Interviewer: What surface of the target does this nanobody cover?

Designer: The target is a polymerase beta nucleotidyltransferase domain-containing protein from the FCB group of bacteria. The nanobody covers one face of a helix, a neighbouring strand and nearby loop residues, a mix of hydrophobic and charged side chains.

Interviewer: The target sequence is: MALCIEDNHLEAVQRILNLHFEGMEVWAHGSRVTGVDLTPETELELVAISERPLSFEVMTAVEKAFVDSGLPFRVDIMDWAKLPESLQKQIKKEHVVVQAAAEQ

The starting nanobody is: EVQLVESGGGVVQPGGSLRLSCAASGFTFKHHVMSWVRQAPGKGPEWVSSIGLRGRYTMYADSVKGRFTISRDNSKNTLYLQMNSLRPEDTALYYCAKDLGYDSGFTRSSQGTLVTVSS

Computed backbone of the complex, before any changes:
């Protein structure tokens, strides 16, 4: 399954994720994964696959990085550890890995 | 230049509620962390809460966790603090700050809004 995103935009996203979430797995979900009702401005929905809640500083730094990136769409990032179990199950069923976890 | 105007303070009894507002101008509000700080009579400033750019991530001082809720409306350039279960020790001048997290803040552009909790 390919993520519905232009290659140059995906490269920019991955650079930001690598700088801020080094070694952490990150998934995309939502409309850009399902391919439904897409526009160039459709929000990119990401989730950082955390085992424990991520710090305020980390999450706000990543938000700022995406705002400063100049991407033509908003990027929404969620913290896996804070999600309801029902939403976790839905995302597990339909996602694309955007950044793989580093080995131990 | 940054301008922040607080409102919504007043006198309430212990256990009461207040909602503070902070109207922001002079900067791109939606691109900045925003914070609430308070200063009780005779004490130094105390950080209360901070909120991320989109309002998804929040942080609270231990003394207010579970009682206060920070929020923002980026379409109105406005920061809010919902204060519930107020206690006499919450009595302070409350003011908002741009980018103030764990650091001491710059508050030269704001007057604050006074909250008095007394029976």
């Amino acid at each position: 399954m390919a993520l519905c995103i232009e290659d140059n935009h995906l490269e920019a996203v991955q650079r930001i994720l690598n700088l801020h979430f080094e070694g952490m797995e990150v998934w995309a979900h939502g409309s850009r994964v399902t391919g439904v009702d897409l526009t160039p401005e459709t929000e990119l929905e990401l989730v950082a696959i955390s085992e424990r809640p991520l710090s305020f500083e980390v999450m706000t730094a990543v938000e700022k990085a995406f705002v400063d990136s100049g991407l033509p769409f908003r990027v929404d990032i969620m913290d896996w550890a804070k999600l309801p179990e029902s939403l976790q199950k839905q995302i597990k069923k339909e996602h694309v890995v955007v950044q793989a976890a580093a080995e131990q | 230049e940054v301008q922040l105007v607080e409102s919504g303070g007043g006198v309430v009894q212990p256990g009461g509620s207040l909602r503070l507002s902070c109207a922001a101008s002079g900067f791109t509000f939606k691109h900045h962390v925003m914070s609430w700080v308070r200063q009780a009579p005779g004490k130094g400033p105390e950080w209360v809460s901070s909120i991320g750019l989109r309002g998804r991530y929040t942080m609270y001082a231990d003394s207010v966790k579970g009682r206060f809720t920070i929020s923002r409306d980026n379409s109105k350039n406005t920061l809010y603090l919902q204060m519930n279960s107020l206690r006499p020790e919450d009595t302070a001048l409350y003011y908002c700050a741009k980018d103030l997290g764990y650091d001491s803040g710059f508050t030269r552009s704001s007057q604050g809004t006074l909250v008095t909790v007394s029976s």

How should I read the comparisons?

Designer: All structures and binding outcomes here are predictions, with no measured affinities behind them. Each variant is compared with the parent sequence, the best design so far. Numbering is sequential along each chain and follows no antibody scheme.

Interviewer: What does L53→R do in the binder?

Designer: L53 lies against target E63, K64 and V67, and its backbone hydrogen-bonds to E63. With arginine, computed binding goes down, so leucine stays. No reliable pose emerges, but a long, charged side chain may be a poor match for V67 and the positive K64.

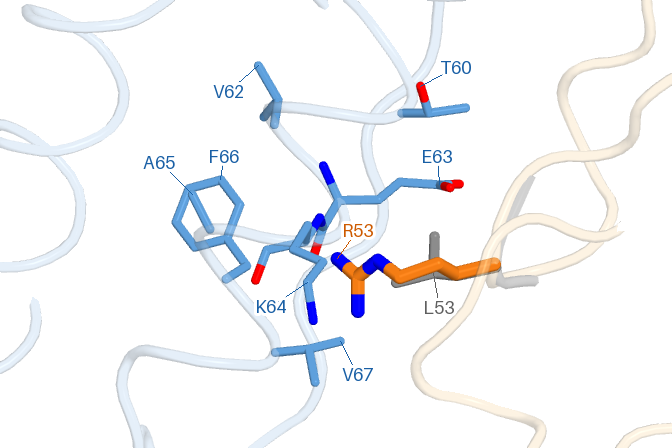
L53→R overlaid on the parent's pose, with the old side chain gray, the new one orange, and target residues including E63, K64 and V67 blue. Dashes in these pictures mark polar contacts in a single prediction; the text goes by what most predictions agree on, which may be fewer bonds.

Interviewer: And L53→G?

Designer: This removes the side chain resting on those same three helix residues. The variant is predicted to bind more weakly, and its placement is uncertain. Both results suggest that leucine's nonpolar bulk suits this spot.

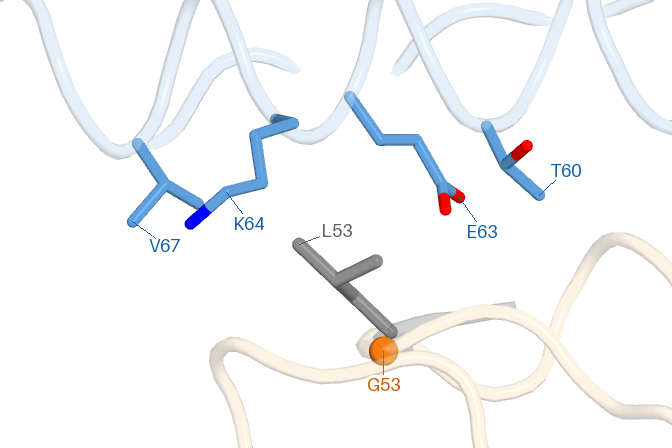
L53→G overlaid on the parent's pose, beside target T60, E63, K64 and V67.

Interviewer: What about K30→R?

Designer: Binder K30 has no consistent contact with the target. Predicted affinity increases, and R30 enters the parent sequence. Arginine finds no steady partner either, while binder L53 loses its contact with target K64 and binder R54 its hydrogen bond to the target's V75 backbone. The contacts don't explain the gain.

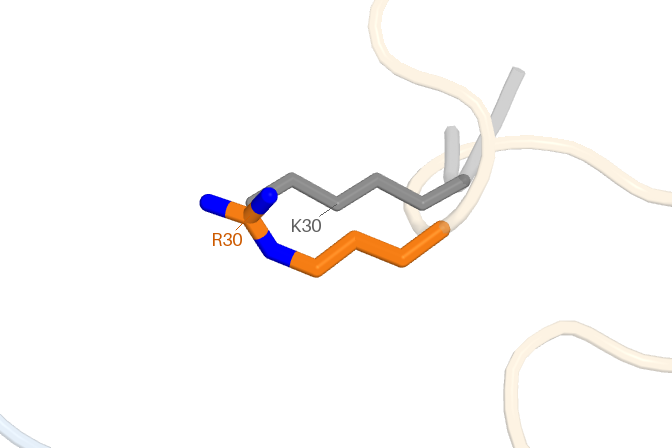
K30→R, with no target residue near enough to be drawn.

Interviewer: How does H31→D + Y102→P fare?

Designer: Binder H31 touches target V67 and hydrogen-bonds through its backbone to K64. Binder Y102, bonded to target E57 in the starting design, now has no stable contact. The modelled interaction gets much stronger, and both substitutions are kept.

D31 still touches V67 and forms a salt bridge with target R74, while P102 has no lasting partner. Binder R30 now meets R74, and binder R54 regains its bond to V75. The new charge pair is a plausible reason, but the two substitutions' effects can't be separated.

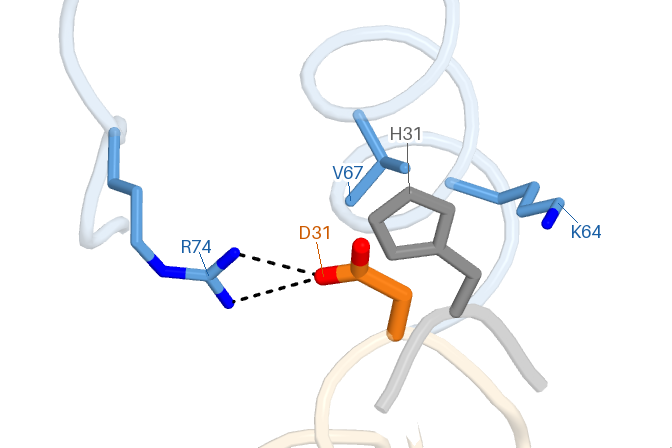
H31→D with target K64, V67 and R74.

Interviewer: What happens with R56→Y?

Designer: Binder R56 forms a salt bridge with D76 on the target strand. The variant is expected to be a weaker binder, so arginine stays. Tyrosine hydrogen-bonds to D76 and rests against it and target M78, which probably doesn't make up for the lost charge attraction.

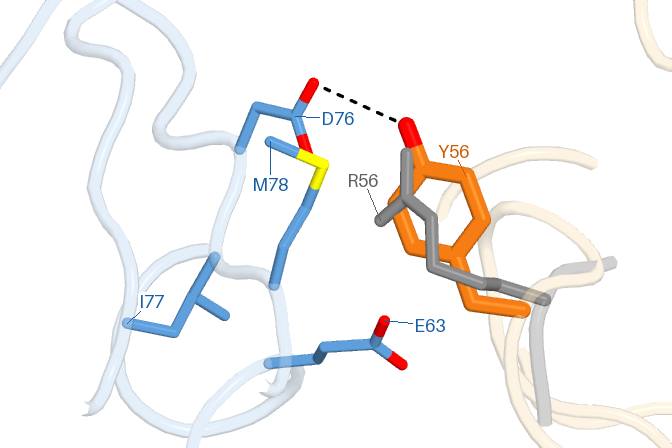
R56→Y with target E63, D76, I77 and M78.

Interviewer: And D31→W + G52→K?

Designer: Binder D31 contacts target V67 and R74, while binder G52 only grazes target F56, T60 and E63. Computed binding goes down sharply, and neither is kept. There is no dependable pose to inspect. Tryptophan cannot form the salt bridge and lysine may crowd the helix, so either or both could be responsible.

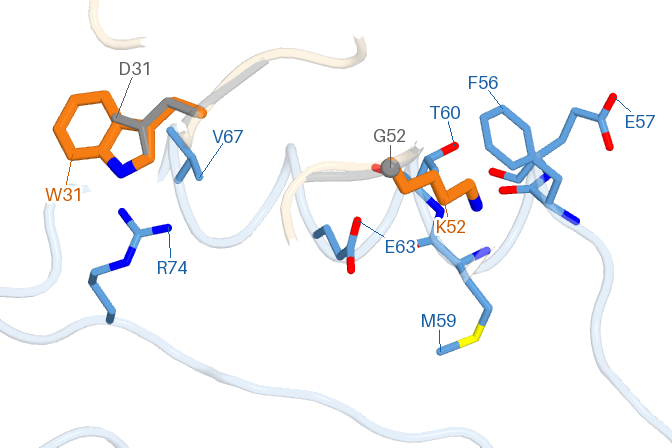
D31→W + G52→K overlaid on the parent's pose, near target F56, T60, E63, V67 and R74.

Interviewer: What does R54→Y change?

Designer: Binder R54 forms salt bridges with target E43 and D76 and hydrogen-bonds to the V75 backbone, despite lying near the positive R74. Predicted affinity decreases greatly, so R54 remains. Tyrosine only leans on target E63 and R74, and binder D31 loses its salt bridge too. A neutral ring apparently cannot replace a group that engages two acids and a backbone at once.

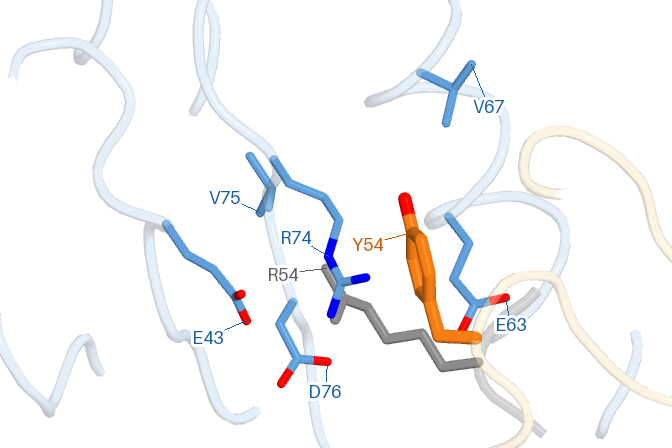
R54→Y with target E43, E63, R74, V75 and D76.

Interviewer: How about R30→E + G52→S?

Designer: Binder R30 sits against the like-charged target R74, and binder G52 skims the helix. This variant is predicted to bind far more weakly and is set aside. Yet E30 makes a salt bridge with R74, and S52 has only glancing contacts. Binder Y57 shifts from target E63 to D79. These contacts don't account for the loss, and an added salt bridge evidently guarantees nothing.

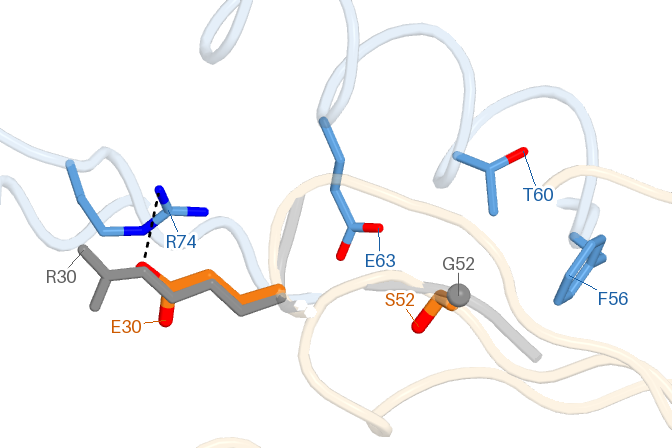
R30→E + G52→S with target F56, T60, E63 and R74.

Interviewer: What comes of G52→D?

Designer: Again the glycine only brushes target F56, T60 and E63. Computed binding goes up, and D52 joins the parent sequence. Aspartate lies against E63, although two acids would normally repel. Binder Y57 gains contacts with target D79 and K82, losing its E63 contact and its hydrogen bond to the I77 backbone. That rearrangement may help, but the cause is unclear.

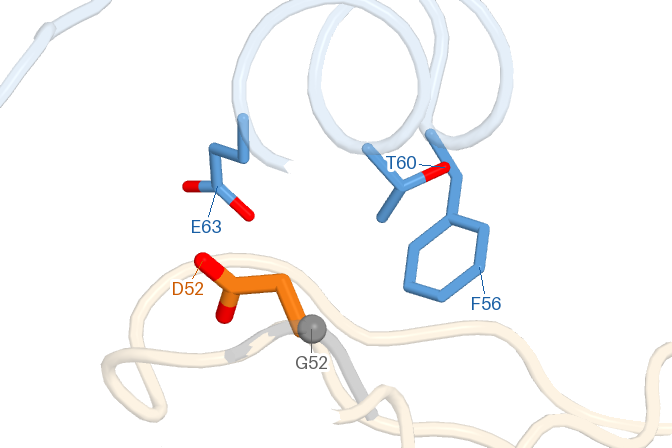
G52→D with target F56, T60 and E63.

Interviewer: From there, what about D52→S?

Designer: Binder D52 rests against target E63. With serine, the modelled interaction gets much weaker, so aspartate stays. Serine hardly reaches the helix, and binder R54 loses its bond to the target's V75 backbone. Aspartate may help position this binder loop, and serine may have contributed to the loss with R30→E + G52→S.

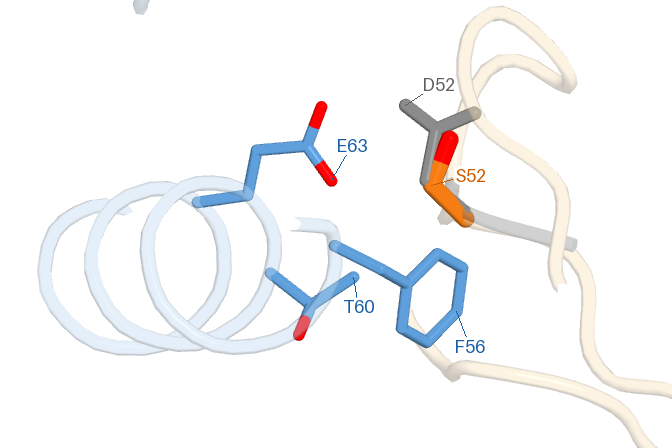
D52→S with target F56, T60 and E63.

Interviewer: And D52→H?

Designer: A ring replaces the acid beside target E63. The variant is expected to be a much weaker binder and is dropped. It cannot be placed with confidence, so crowding against the helix is only a possible reason.

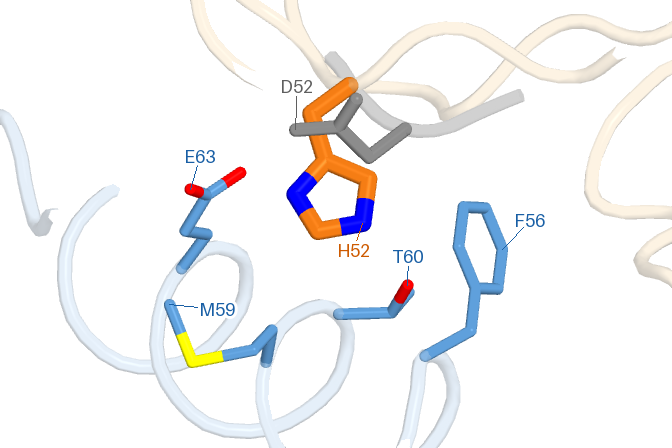
D52→H overlaid on the parent's pose, beside target F56, M59, T60 and E63.

Interviewer: What does M59→L do in the binder?

Designer: The binder's M59 touches target F56 and E57. Predicted affinity is about the same, and methionine is retained. Leucine contacts only F56, suggesting that hydrophobic cover for that ring is the main job here.

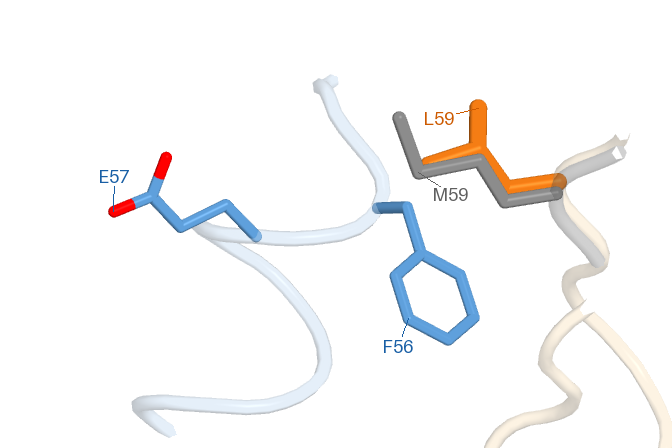
Binder M59→L with target F56 and E57.

Interviewer: How does D52→R fare?

Designer: This reverses the charge lying against target E63. Computed binding goes down steeply, leaving the parent sequence as it is. No trustworthy pose appears. Opposite charges could attract, but arginine may be too long for the space.

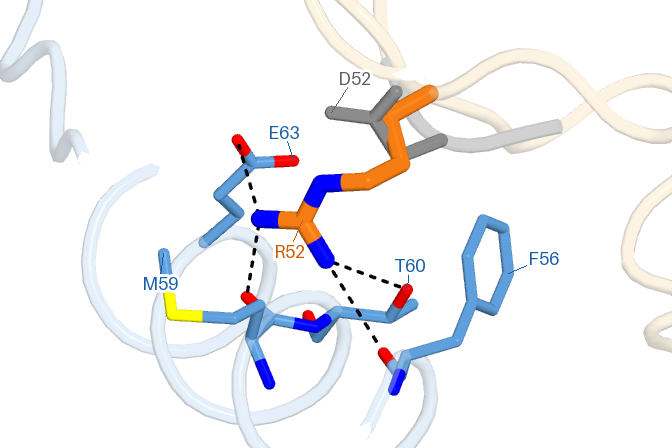
D52→R overlaid on the parent's pose, beside target F56, M59, T60 and E63.

Interviewer: What about D31→N?

Designer: Binder D31 touches target V67 and pairs with R74. The modelled interaction is essentially unchanged, and D31 stays. Asparagine keeps the V67 contact and hydrogen-bonds to R74, so a compact polar group seems sufficient without a full charge.

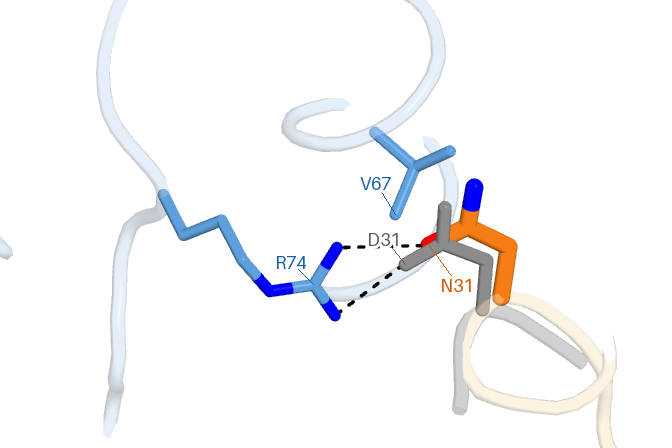
D31→N with target V67 and R74.

Interviewer: And D52→E + R54→Q?

Designer: Binder D52 touches target E63, while binder R54 engages target E43, D76 and the V75 backbone. Predicted affinity decreases by a wide margin, and neither is carried forward. E52 reaches target F56 and T60, still near E63, and Q54 makes just a hydrogen bond to D76. Binder R56, Y57 and M59 also shift their contacts. Losing the salt bridges probably hurts, as with R54→Y, though the longer acid may share the blame.

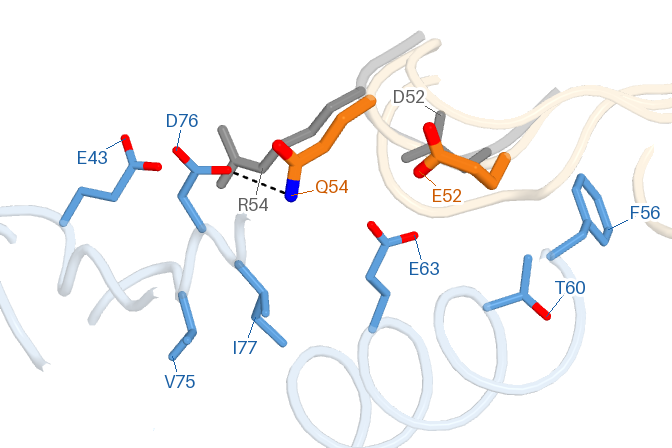
D52→E + R54→Q with target E43, F56, T60, E63, V75 and D76.

Interviewer: What happens with D52→Y?

Designer: The short acid against target E63 gives way to a large aromatic. The variant is predicted to bind much more weakly, so D52 remains. Its pose is unresolved, as with histidine and arginine, which is consistent with limited room.

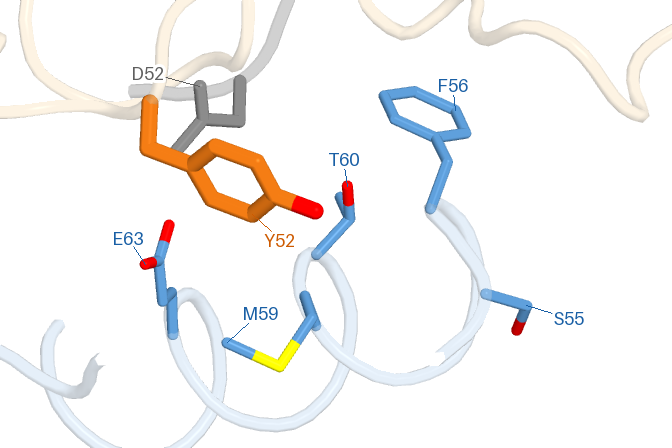
D52→Y overlaid on the parent's pose, beside target S55, F56, M59, T60 and E63.

Interviewer: Which design comes out best overall?

Designer: The one carrying K30→R + H31→D + G52→D + Y102→P. It has a confidently modelled interface and is predicted to bind far more tightly than the start.

Its sequence is: EVQLVESGGGVVQPGGSLRLSCAASGFTFRDHVMSWVRQAPGKGPEWVSSIDLRGRYTMYADSVKGRFTISRDNSKNTLYLQMNSLRPEDTALYYCAKDLGPDSGFTRSSQGTLVTVSS

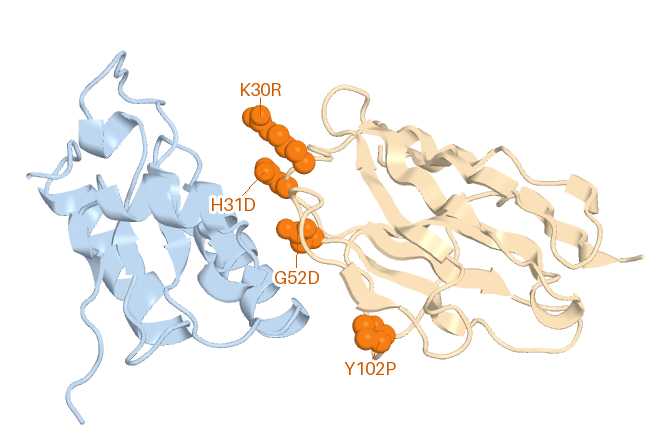
The whole final complex, with the target pale blue, the binder pale orange and the side chains that differ from the start as orange spheres.

Interviewer: So what does this target want from a binder?

Designer: The predictions favor arginines at binder positions 54 and 56, both pairing with target D76 and the first also with E43. Along the target helix, they favor leucine at binder position 53 and aspartate at 52, both against E63, a preference for aspartate that neither charge nor size alone explains. Binder position 31 suits aspartate or asparagine facing target V67 and R74, and position 30 does better with arginine than lysine.

Target F56 is covered by methionine or leucine at binder position 59, together with binder S50 and Y57, and binder V33 meets target T60, although no variant tests those last three binder residues. The predictions argue against arginine or glycine at binder position 53, serine or bulky side chains at 52, and trading the positive charge at 54 or 56 for tyrosine.